# A minibinder interface with an ECF sigma-24 subunit

The target was the RNA polymerase sigma-24 subunit, ECF subfamily, from the Terrabacteria group, possibly a single domain of it.

Target sequence: MARARSGDRKAFSELVRRHQTAVYRVCYRVLGDPEDARDAVQEAFVRCFTKLGSFEGRSSFKTWMLRLAINVSLNERKARARPLPPELREPPADPSGPEDDLLRKEAAERVHRALRLLQPNHRAAVVLRDLEGMSHAEVAEVLGVPEATARSWAYRGRQRLKDLVT

Starting minibinder: MRKIKLELSENTEEFIKLIKERFGDVIEKIEIDEESLHVYLKEELSSETKDKLFYVIFYLYLRFVKKND

Computed backbone of the complex, before any changes:
């Protein structure tokens, strides 16, 4: 960490290797698109390298990286001023019988589609809290909001998801 | 170790039975604290497999708790 602050490319490359997969996963779950997620991760690493000297060590490097990546992701959507389109195909009928593997694929797709319909802040809160297993304090830190706000956004996102996956 | 966190409800014990029955071969452990049910998947599973299974468990949870808001 301290060596990467001084611009040591080898130390920075090691931090990237350690955290790249987790940061990409979060960006993908927030953005819903692989290309947008890769772009968000790349931009976050560029900002991390140029701003590493300002990292005060109050939070984990992972949390700081996620904050950068999420801010890029959310600002990119605001700049476009367009919501993600919903899937146009009707959801499949209720699953039944020995088609558990098919049920698993369709359930994952239904959750993915439902997440795309949430307000971006609510989606980010649910992804970080429920799907990434972060504490409320960590989610609040990543999103840059009071803990009560992070709790509220995750709750509202979950309530909306319950309606969307019926 | 990666996990999903699920809000506690009056049906949490029944939901644990459901996921143990359907996913017992892929679950590493299940923990409960004051706020959440924590479900951990086995480390040897690929990241992609873990992603899909977490979505399925989350989907079942959303459907399961909606039954009795």
């Amino acid at each position: 960490m301290a060596r990467a602050r001084s611009g040591d490319r080898k130390a920075f490359s090691e931090l990237v290797r350690r955290h790249q997969t987790a940061v990409y996963r979060v960006c993908y779950r927030v953005l819903g698109d692989p290309e947008d997620a890769r772009d968000a991760v790349q931009e976050a690493f560029v900002r991390c390298f140029t701003k590493l000297g300002s990292f005060e060590g109050r939070s984990s490097f992972k949390t700081w990286m996620l904050r950068l990546a999420i801010n890029v992701s959310l600002n990119e959507r605001k700049a476009r001023a367009r919501p993600l389109p919903p899937e146009l195909r009707e959801p499949p009928a209720d699953p039944s019988g020995p088609e558990d593997d098919l049920l698993r694929k369709e359930a994952a797709e239904r959750v993915h589609r439902a997440l795309r319909l949430l307000q971006p802040n609510h989606r980010a809160a649910v992804v970080l809290r429920d799907l990434e297993g972060m504490s409320h304090a960590e989610v609040a830190e990543v999103l840059g909001v009071p803990e009560a706000t992070a709790r509220s956004w995750a709750y509202r996102g979950r309530q909306r998801l319950k309606d969307l996956v019926t | 170790m990666r996990k999903i966190k699920l809000e506690l409800s009056e049906n949490t014990e029944e939901f644990i039975k459901l996921i143990k029955e359907r996913f017992g071969d892929v679950i590493e452990k299940i923990e409960i604290d004051e706020e959440s049910l924590h479900v951990y998947l086995k480390e040897e599973l690929s990241s992609e497999t873990k992603d899909k299974l977490f979505y399925v468990i989350f989907y079942l949870y959303l459907r399961f708790v909606k039954k009795n808001d």

All structures and binding changes described here were computed predictions, not measurements.

## Strand 1 and the end of helix 2

The first variant was p.Lys5His, in binder strand 1. Lys5 lay against target Arg129, paired backbones with Asp130 and hydrogen-bonded to the main chain of Gly133 and Met134. The variant was predicted to be a weaker binder than the starting design, which remained the incumbent. Histidine bonded to target Arg129 and Asp130 but left the Gly133 loop, probably because it was too short to reach it.

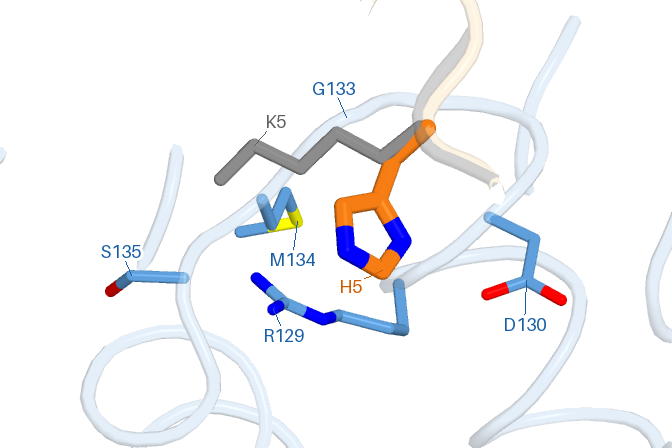
p.Lys5His beside target Arg129, Asp130, Gly133 and Met134, with the old side chain gray, the new one orange and target residues blue. These views use one predicted model apiece and draw its polar contacts as dashes; only those that persist from model to model count as bonds in the text.

In helix 2, p.Leu62Val altered a side chain resting on target Leu161, Lys162 and Val165. The prediction pointed to a large loss in affinity, and the mutation was discarded. Valine kept the same neighbors, so the contacts alone did not explain this. A shorter, β-branched residue may have filled the space less well or unsettled the helix.

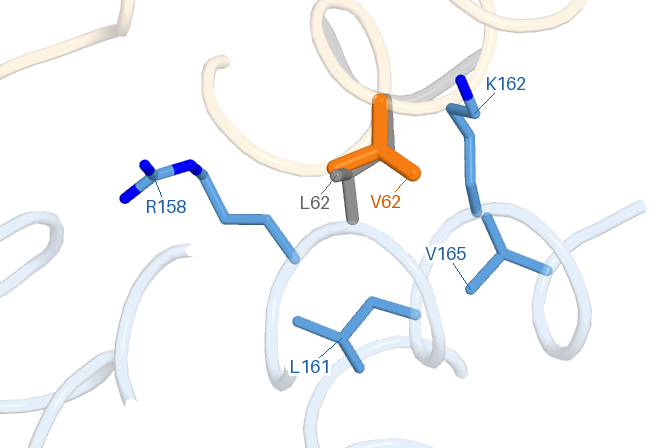
p.Leu62Val near target Leu161, Lys162 and Val165.

The mutation p.Lys3Glu reversed the charge of a strand 1 residue that touched target Gly133. It showed reduced binding in the model and was not kept. Glu3 had no stable partner, and binder Ile4 lost target Leu131. Repulsion from nearby target Asp130 and Glu132 may have contributed.

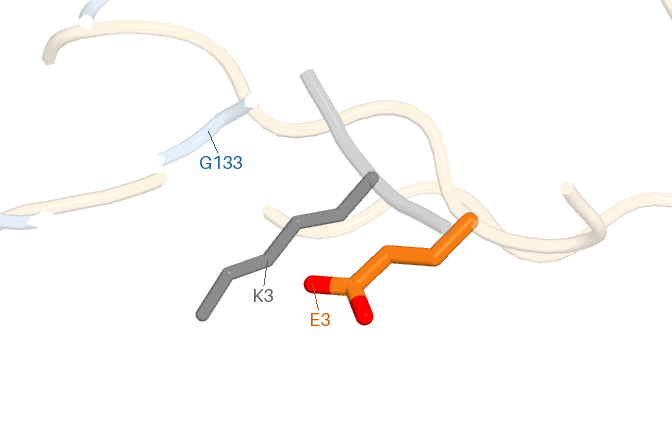
p.Lys3Glu beside target Gly133.

With p.Lys3His, the same lysine against target Gly133 became an imidazole. Modelled binding was much looser, so Lys3 stayed. Histidine only grazed target Leu131, Glu132 and Gly133. Since it carries no negative charge, the common cause at this position was more plausibly the loss of a long, basic side chain.

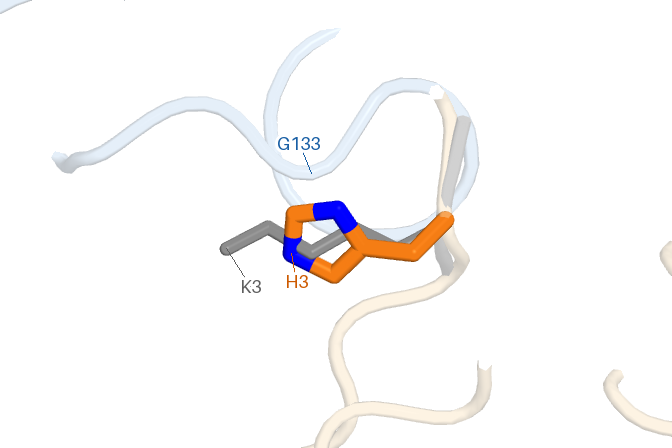
p.Lys3His beside target Gly133.

## Helix 1, helix 2 and the flanking segments

The variant p.Ile4Met + p.Thr49Glu + p.Leu53His spanned strand 1 and helix 2. Ile4 had touched target Leu131, Leu53 had touched target Arg104, and Thr49 had no steady partner. Predicted binding was better than that of the starting design, and this variant became the incumbent. Met4 and His53 merely brushed the target and Glu49 made no lasting contact, although binder Tyr59 gained target Pro92. The contacts offered little explanation, and no single mutation could be credited.

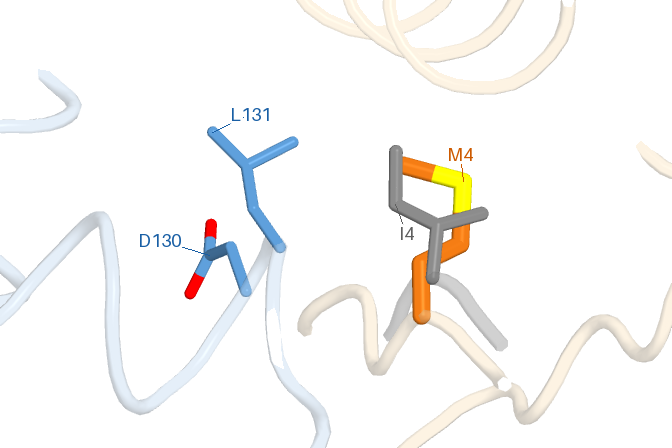
p.Ile4Met near target Asp130 and Leu131.

Next came p.Arg22Val + p.Tyr59Phe + p.Leu62Val. Arg22, in helix 1, had bonded to target Asp94 and Ser96; Tyr59, in helix 2, had covered target Pro92, Pro95, Ala107, Val111 and Val165; and Leu62 retained its earlier partners. The variant was predicted to be a far weaker binder and was dropped. No reliable binding arrangement emerged. Because p.Leu62Val had been costly alone, it may have sufficed, leaving the other mutations unresolved.

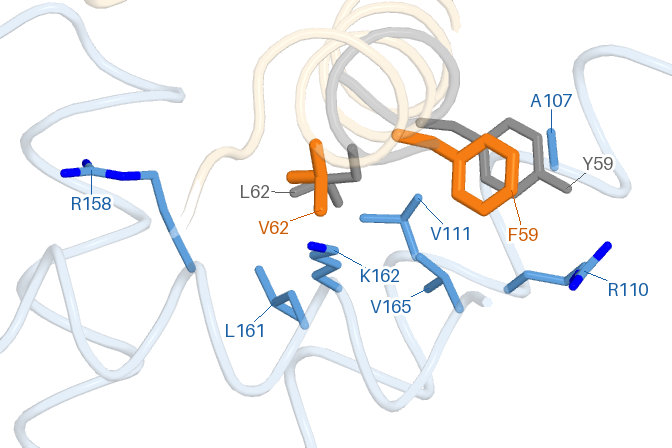
p.Tyr59Phe and p.Leu62Val near target Ala107, Val111, Leu161 and Val165.

The variant p.Arg2Leu + p.Glu35Thr + p.Asp69Ser changed three loop residues. Arg2 had sat near the like charges of target Arg25 and Arg29, Glu35 had formed a salt bridge with target Arg151, and Asp69 had skimmed target Tyr155 and Lys162. A loss in affinity was predicted, and the incumbent stood. Leu2 still touched target Arg25, while Thr35 and Ser69 had no stable contacts. Losing the salt bridge may have outweighed any relief of repulsion.

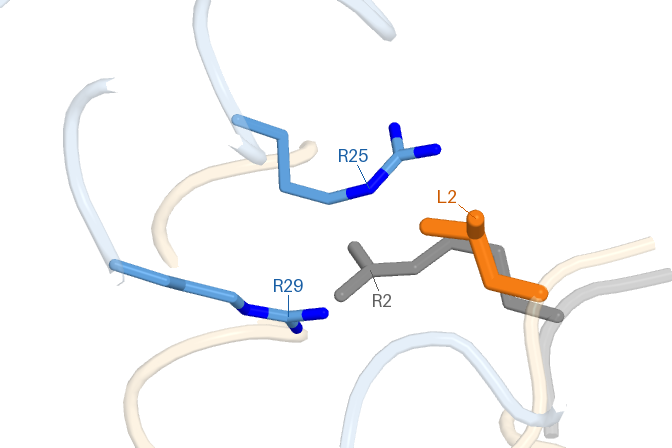
p.Arg2Leu near target Arg25 and Arg29.

In p.Phe23Glu + p.Asp51Gly + p.Tyr55Val, all three positions were helical. Phe23 had leaned on target Arg104, Asp51 had paired with target Arg29, and Tyr55 had hydrogen-bonded to that arginine while touching target Ala108 and Leu131. The variant showed sharply reduced binding in the model and was set aside. Glu23 formed a salt bridge with target Arg104 and Val55 met Ala108 and Val111, but both bonds to target Arg29 vanished, as did the backbone pairing of binder Lys5. These losses, and a helix-weakening glycine, were all possible causes.

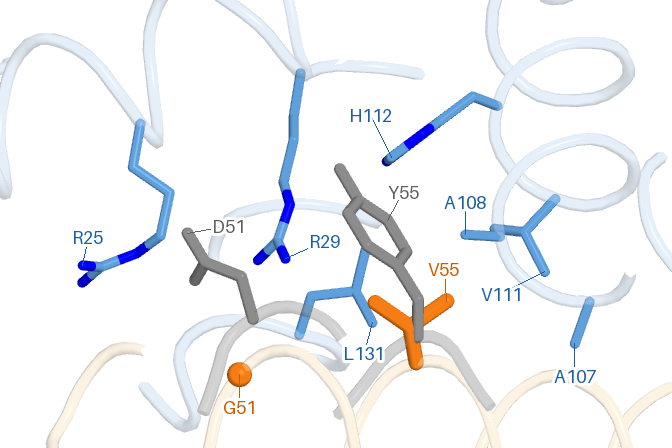
p.Tyr55Val and p.Asp51Gly near target Arg25, Arg29, Ala108 and Val111.

The mutation p.Lys3Arg returned to the strand residue resting on target Gly133. The binder was predicted to hold the target as before, and Lys3 was retained. Arginine hydrogen-bonded to the Gly133 backbone, consistent with either long, basic side chain suiting this site.

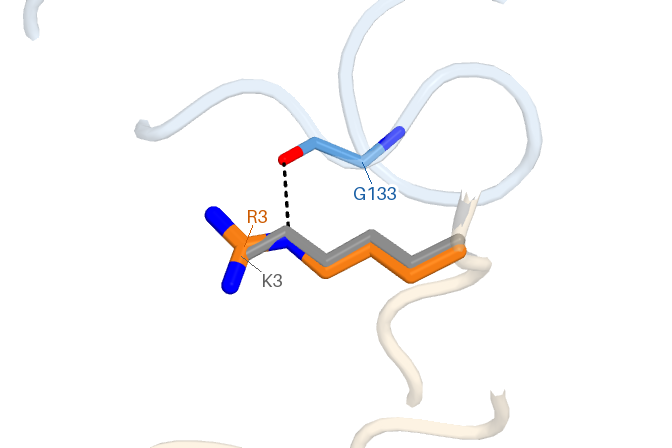
p.Lys3Arg beside target Gly133.

The variant p.Met4Glu + p.Arg22Phe + p.Tyr55Phe replaced the methionine grazing target Asp130 and Leu131, the arginine bonded to target Asp94 and Ser96, and the tyrosine bonded to target Arg29. Computed binding was far worse than that of the incumbent, which was kept. The complex could not be modelled with confidence. An acid near target Asp130 and the removal of polar bonds were plausible but inseparable causes.

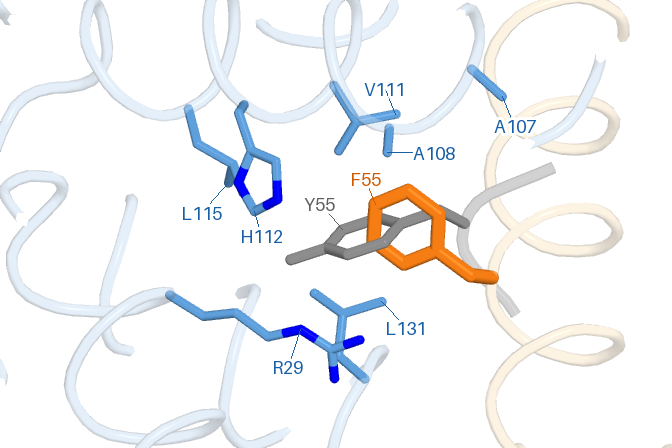
p.Tyr55Phe near target Arg29, Ala108, Val111 and Leu131.

## The central face of helix 2

The mutation p.Lys52Phe changed a helix 2 residue with no steady target contact. This variant was predicted to be a stronger binder and became the incumbent. The ring settled against target Arg104, Lys105 and Ala108, and binder Asp51 gained a salt bridge with target Arg25. Phenylalanine probably covered the alanine and the aliphatic stems of the basic residues, while removing a positive charge from a positive neighborhood.

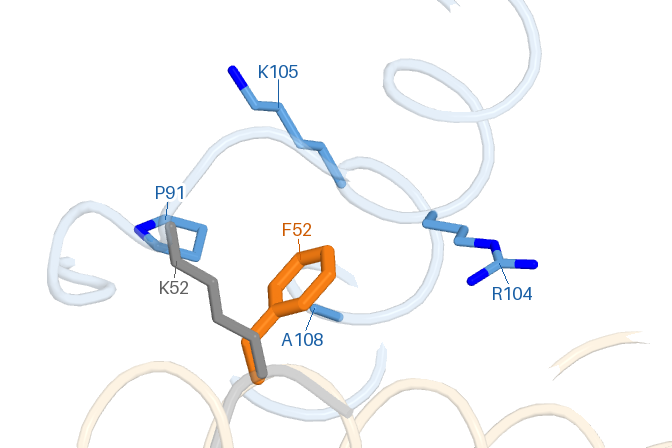
p.Lys52Phe against target Arg104, Lys105 and Ala108.

Further along the helix, p.Phe58Val shortened a residue seated among target Val126, Asp130, Leu131 and Leu161. The model indicated a large loss in affinity, and Phe58 stayed. No dependable complex was obtained. Valine was presumably too short to fill this largely hydrophobic pocket.

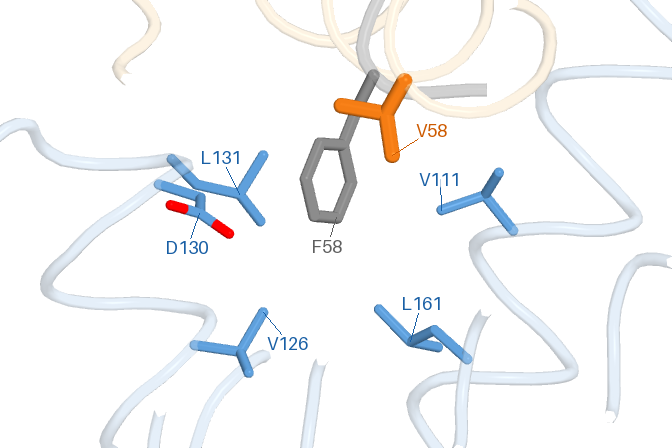
p.Phe58Val among target Val126, Asp130, Leu131 and Leu161.

In p.Glu7Thr + p.Arg22Tyr + p.Val56Glu, strand residue Glu7 had formed salt bridges with target Arg129 and Arg158. Arg22, through its backbone, and Val56, through its side chain, had met target Arg104. The variant showed reduced predicted binding and was not adopted. Glu56 gained a salt bridge with target Arg104, but Thr7 scarcely reached the two arginines and Tyr22 had no steady partner. The new ion pair apparently failed to offset these losses.

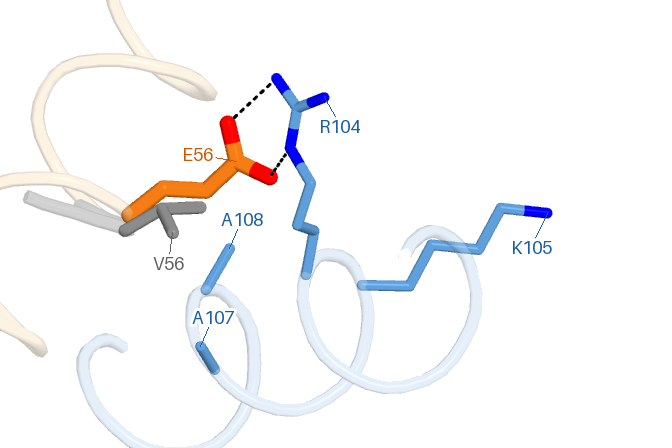
p.Val56Glu near target Arg104, Lys105 and Ala108.

## The polar rim and its hydrophobic neighbors

The variant p.Lys5Arg + p.Tyr55Asn + p.Val65Thr altered three separate regions. Lys5 had lain along target Arg129, Asp130, Gly133 and Met134. Tyr55 had bonded to target Arg29 and touched Ala108, Val111, His112, Leu115 and Leu131, while loop residue Val65 had brushed target Lys162. The binder was predicted to bind more tightly, and all three mutations entered the incumbent. Arg5 preserved the bonds to target Asp130 and Gly133 and reached Ser135, Asn55 kept the bond to target Arg29, and Thr65 added one to target Lys162. The source of the gain was not isolated, but a ring at position 55 was evidently dispensable in this setting.

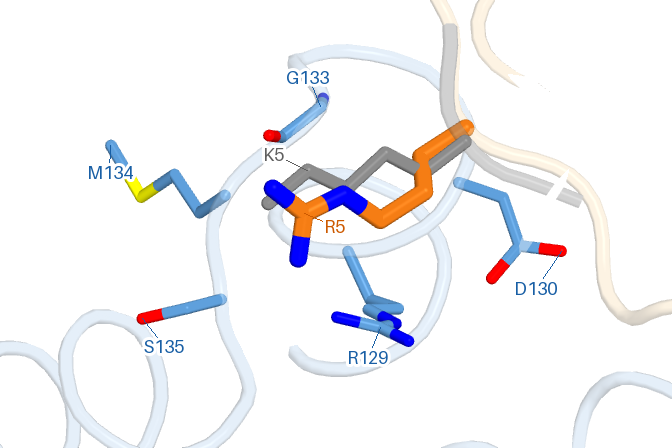
p.Lys5Arg along target Arg129, Asp130, Gly133 and Ser135.

The mutation p.Glu7Asp shortened the acid that paired with target Arg129 and touched Arg158. Predicted binding was on par with that of the incumbent, so Glu7 remained. Aspartate formed salt bridges with both arginines, while binder Glu35 lost its bridge to target Arg129. Charge seemed to matter more than length here.

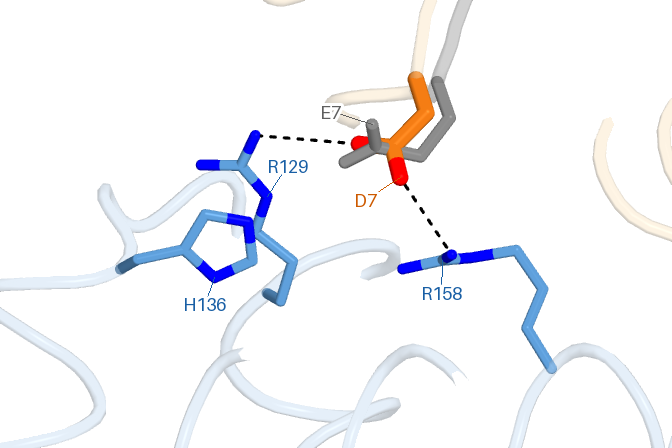
p.Glu7Asp near target Arg129 and Arg158.

In p.Arg22Lys + p.Asn55Asp + p.Phe58Met, Arg22 had contacted target Asp94, Ser96 and Arg104, Asn55 had met target Arg29 and Ala108, and Phe58 had occupied its pocket. The variant was predicted to be an equally effective binder and was not carried forward. Lys22 kept only the backbone bond to target Arg104, Asp55 formed a salt bridge with target Arg29, and Met58 touched target Asp130 and Leu131. Methionine may have been long enough to substitute partly for the ring, although the new bridge could have masked a cost.

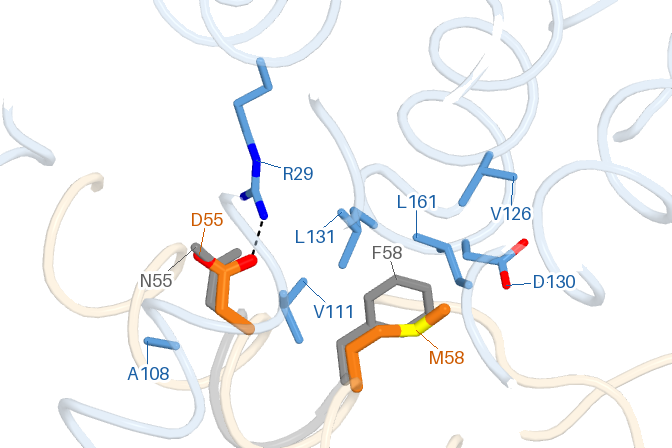
p.Phe58Met and p.Asn55Asp near target Arg29, Ala108, Asp130 and Leu131.

The variant p.Glu35Asp + p.Arg63Lys + p.Lys67Glu lay at the periphery. Glu35 had bridged target Arg129 and Arg151; Arg63, ending helix 2, had bonded to the backbone of target Val165 and touched Thr166; and tail residue Lys67 had paired with target Asp163. The prediction suggested no real difference in affinity, and the incumbent was unchanged. Asp35 kept only target Arg129, Lys63 made glancing contact and Glu67 disengaged. The lost bonds may have been minor, or balanced by new bridges from binder Arg2 to target Glu132 and binder Asp51 to target Arg25.

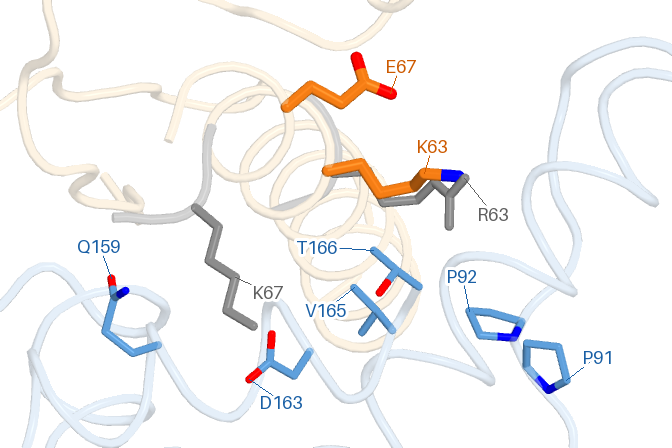
p.Arg63Lys and p.Lys67Glu near target Asp163, Val165 and Thr166.

In p.Arg5Gln + p.Phe23Ile + p.Tyr59Ile, Arg5 had bonded to target Asp130 and Gly133, and Phe23 had rested on target Arg104. Tyr59 had bonded to the backbone of target Pro92 while covering Ala107, Arg110, Val111 and Val165. The variant showed greatly reduced modelled binding and was rejected. Gln5 lost the bond to target Gly133, Ile23 lost steady contact, and Ile59 no longer reached target Pro92 or Val165. Reduced reach at all three sites was a likely reason, though their shares were unknown.

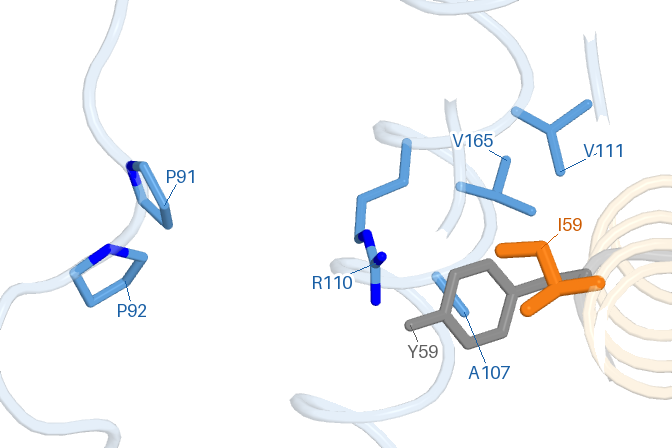
p.Tyr59Ile near target Pro92, Ala107, Arg110, Val111 and Val165.

The mutation p.Arg63Met removed the charge from the residue contacting target Val165 and Thr166. The binder was expected to bind as before, and Arg63 was kept. Methionine touched only target Thr166, while binder Lys66 gained a bond to the backbone of target Lys162. Together with the lysine variant, this suggested that the arginine's hydrogen bond contributed little.

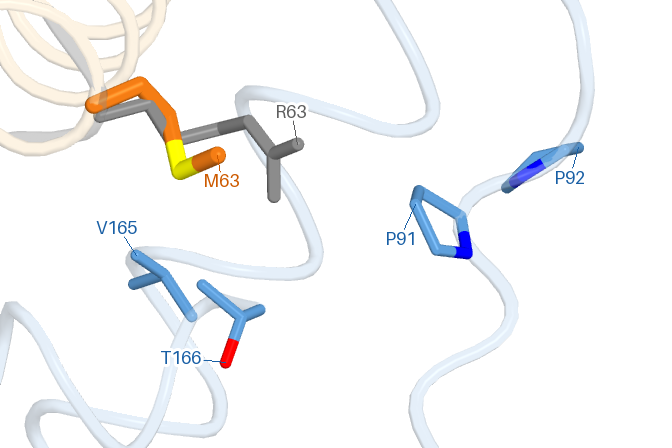
p.Arg63Met near target Val165 and Thr166.

## The interface as a whole

The best design carried p.Ile4Met + p.Lys5Arg + p.Thr49Glu + p.Lys52Phe + p.Leu53His + p.Tyr55Asn + p.Val65Thr. Its interface was modelled with confidence, and its predicted binding was far better than at the start.

Final sequence: MRKMRLELSENTEEFIKLIKERFGDVIEKIEIDEESLHVYLKEELSSEEKDFHFNVIFYLYLRFTKKND

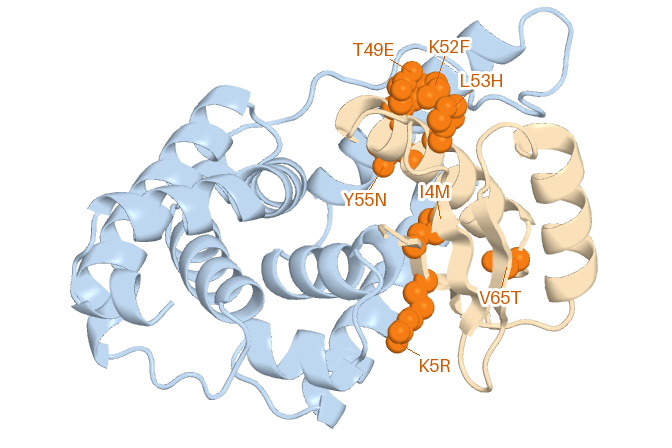
The final complex, with the target pale blue, the binder pale orange and the side chains that differ from the start as orange spheres.

The predictions favored a binder anchored by substantial hydrophobic side chains on helix 2. The clearest cases were Phe52 against target Arg104, Lys105 and Ala108, Phe58 among target Val126, Leu131 and Leu161, and Leu62 against target Leu161 and Val165. Tyr59, reaching from target Pro92 to Val165, also appeared important, although it was never changed alone.

Along strand 1, the predictions favored long, basic residues at binder positions 3 and 5 beside target Gly133, with backbone pairing to target Asp130, and either acid at position 7 facing target Arg129 and Arg158. Evidence from combined mutations supported a side chain at position 55 able to bond to target Arg29, an acid at 35, a basic residue at 22 and phenylalanine at 23. Threonine suited position 65 beside target Lys162, while positions 63 and 67 appeared tolerant.

The substitutions to avoid, on these predictions, were valine at binder positions 58 and 62, histidine at 3 and 5, and glutamate at 3. New salt bridges to target Arg104 did not rescue variants that gave up established contacts elsewhere.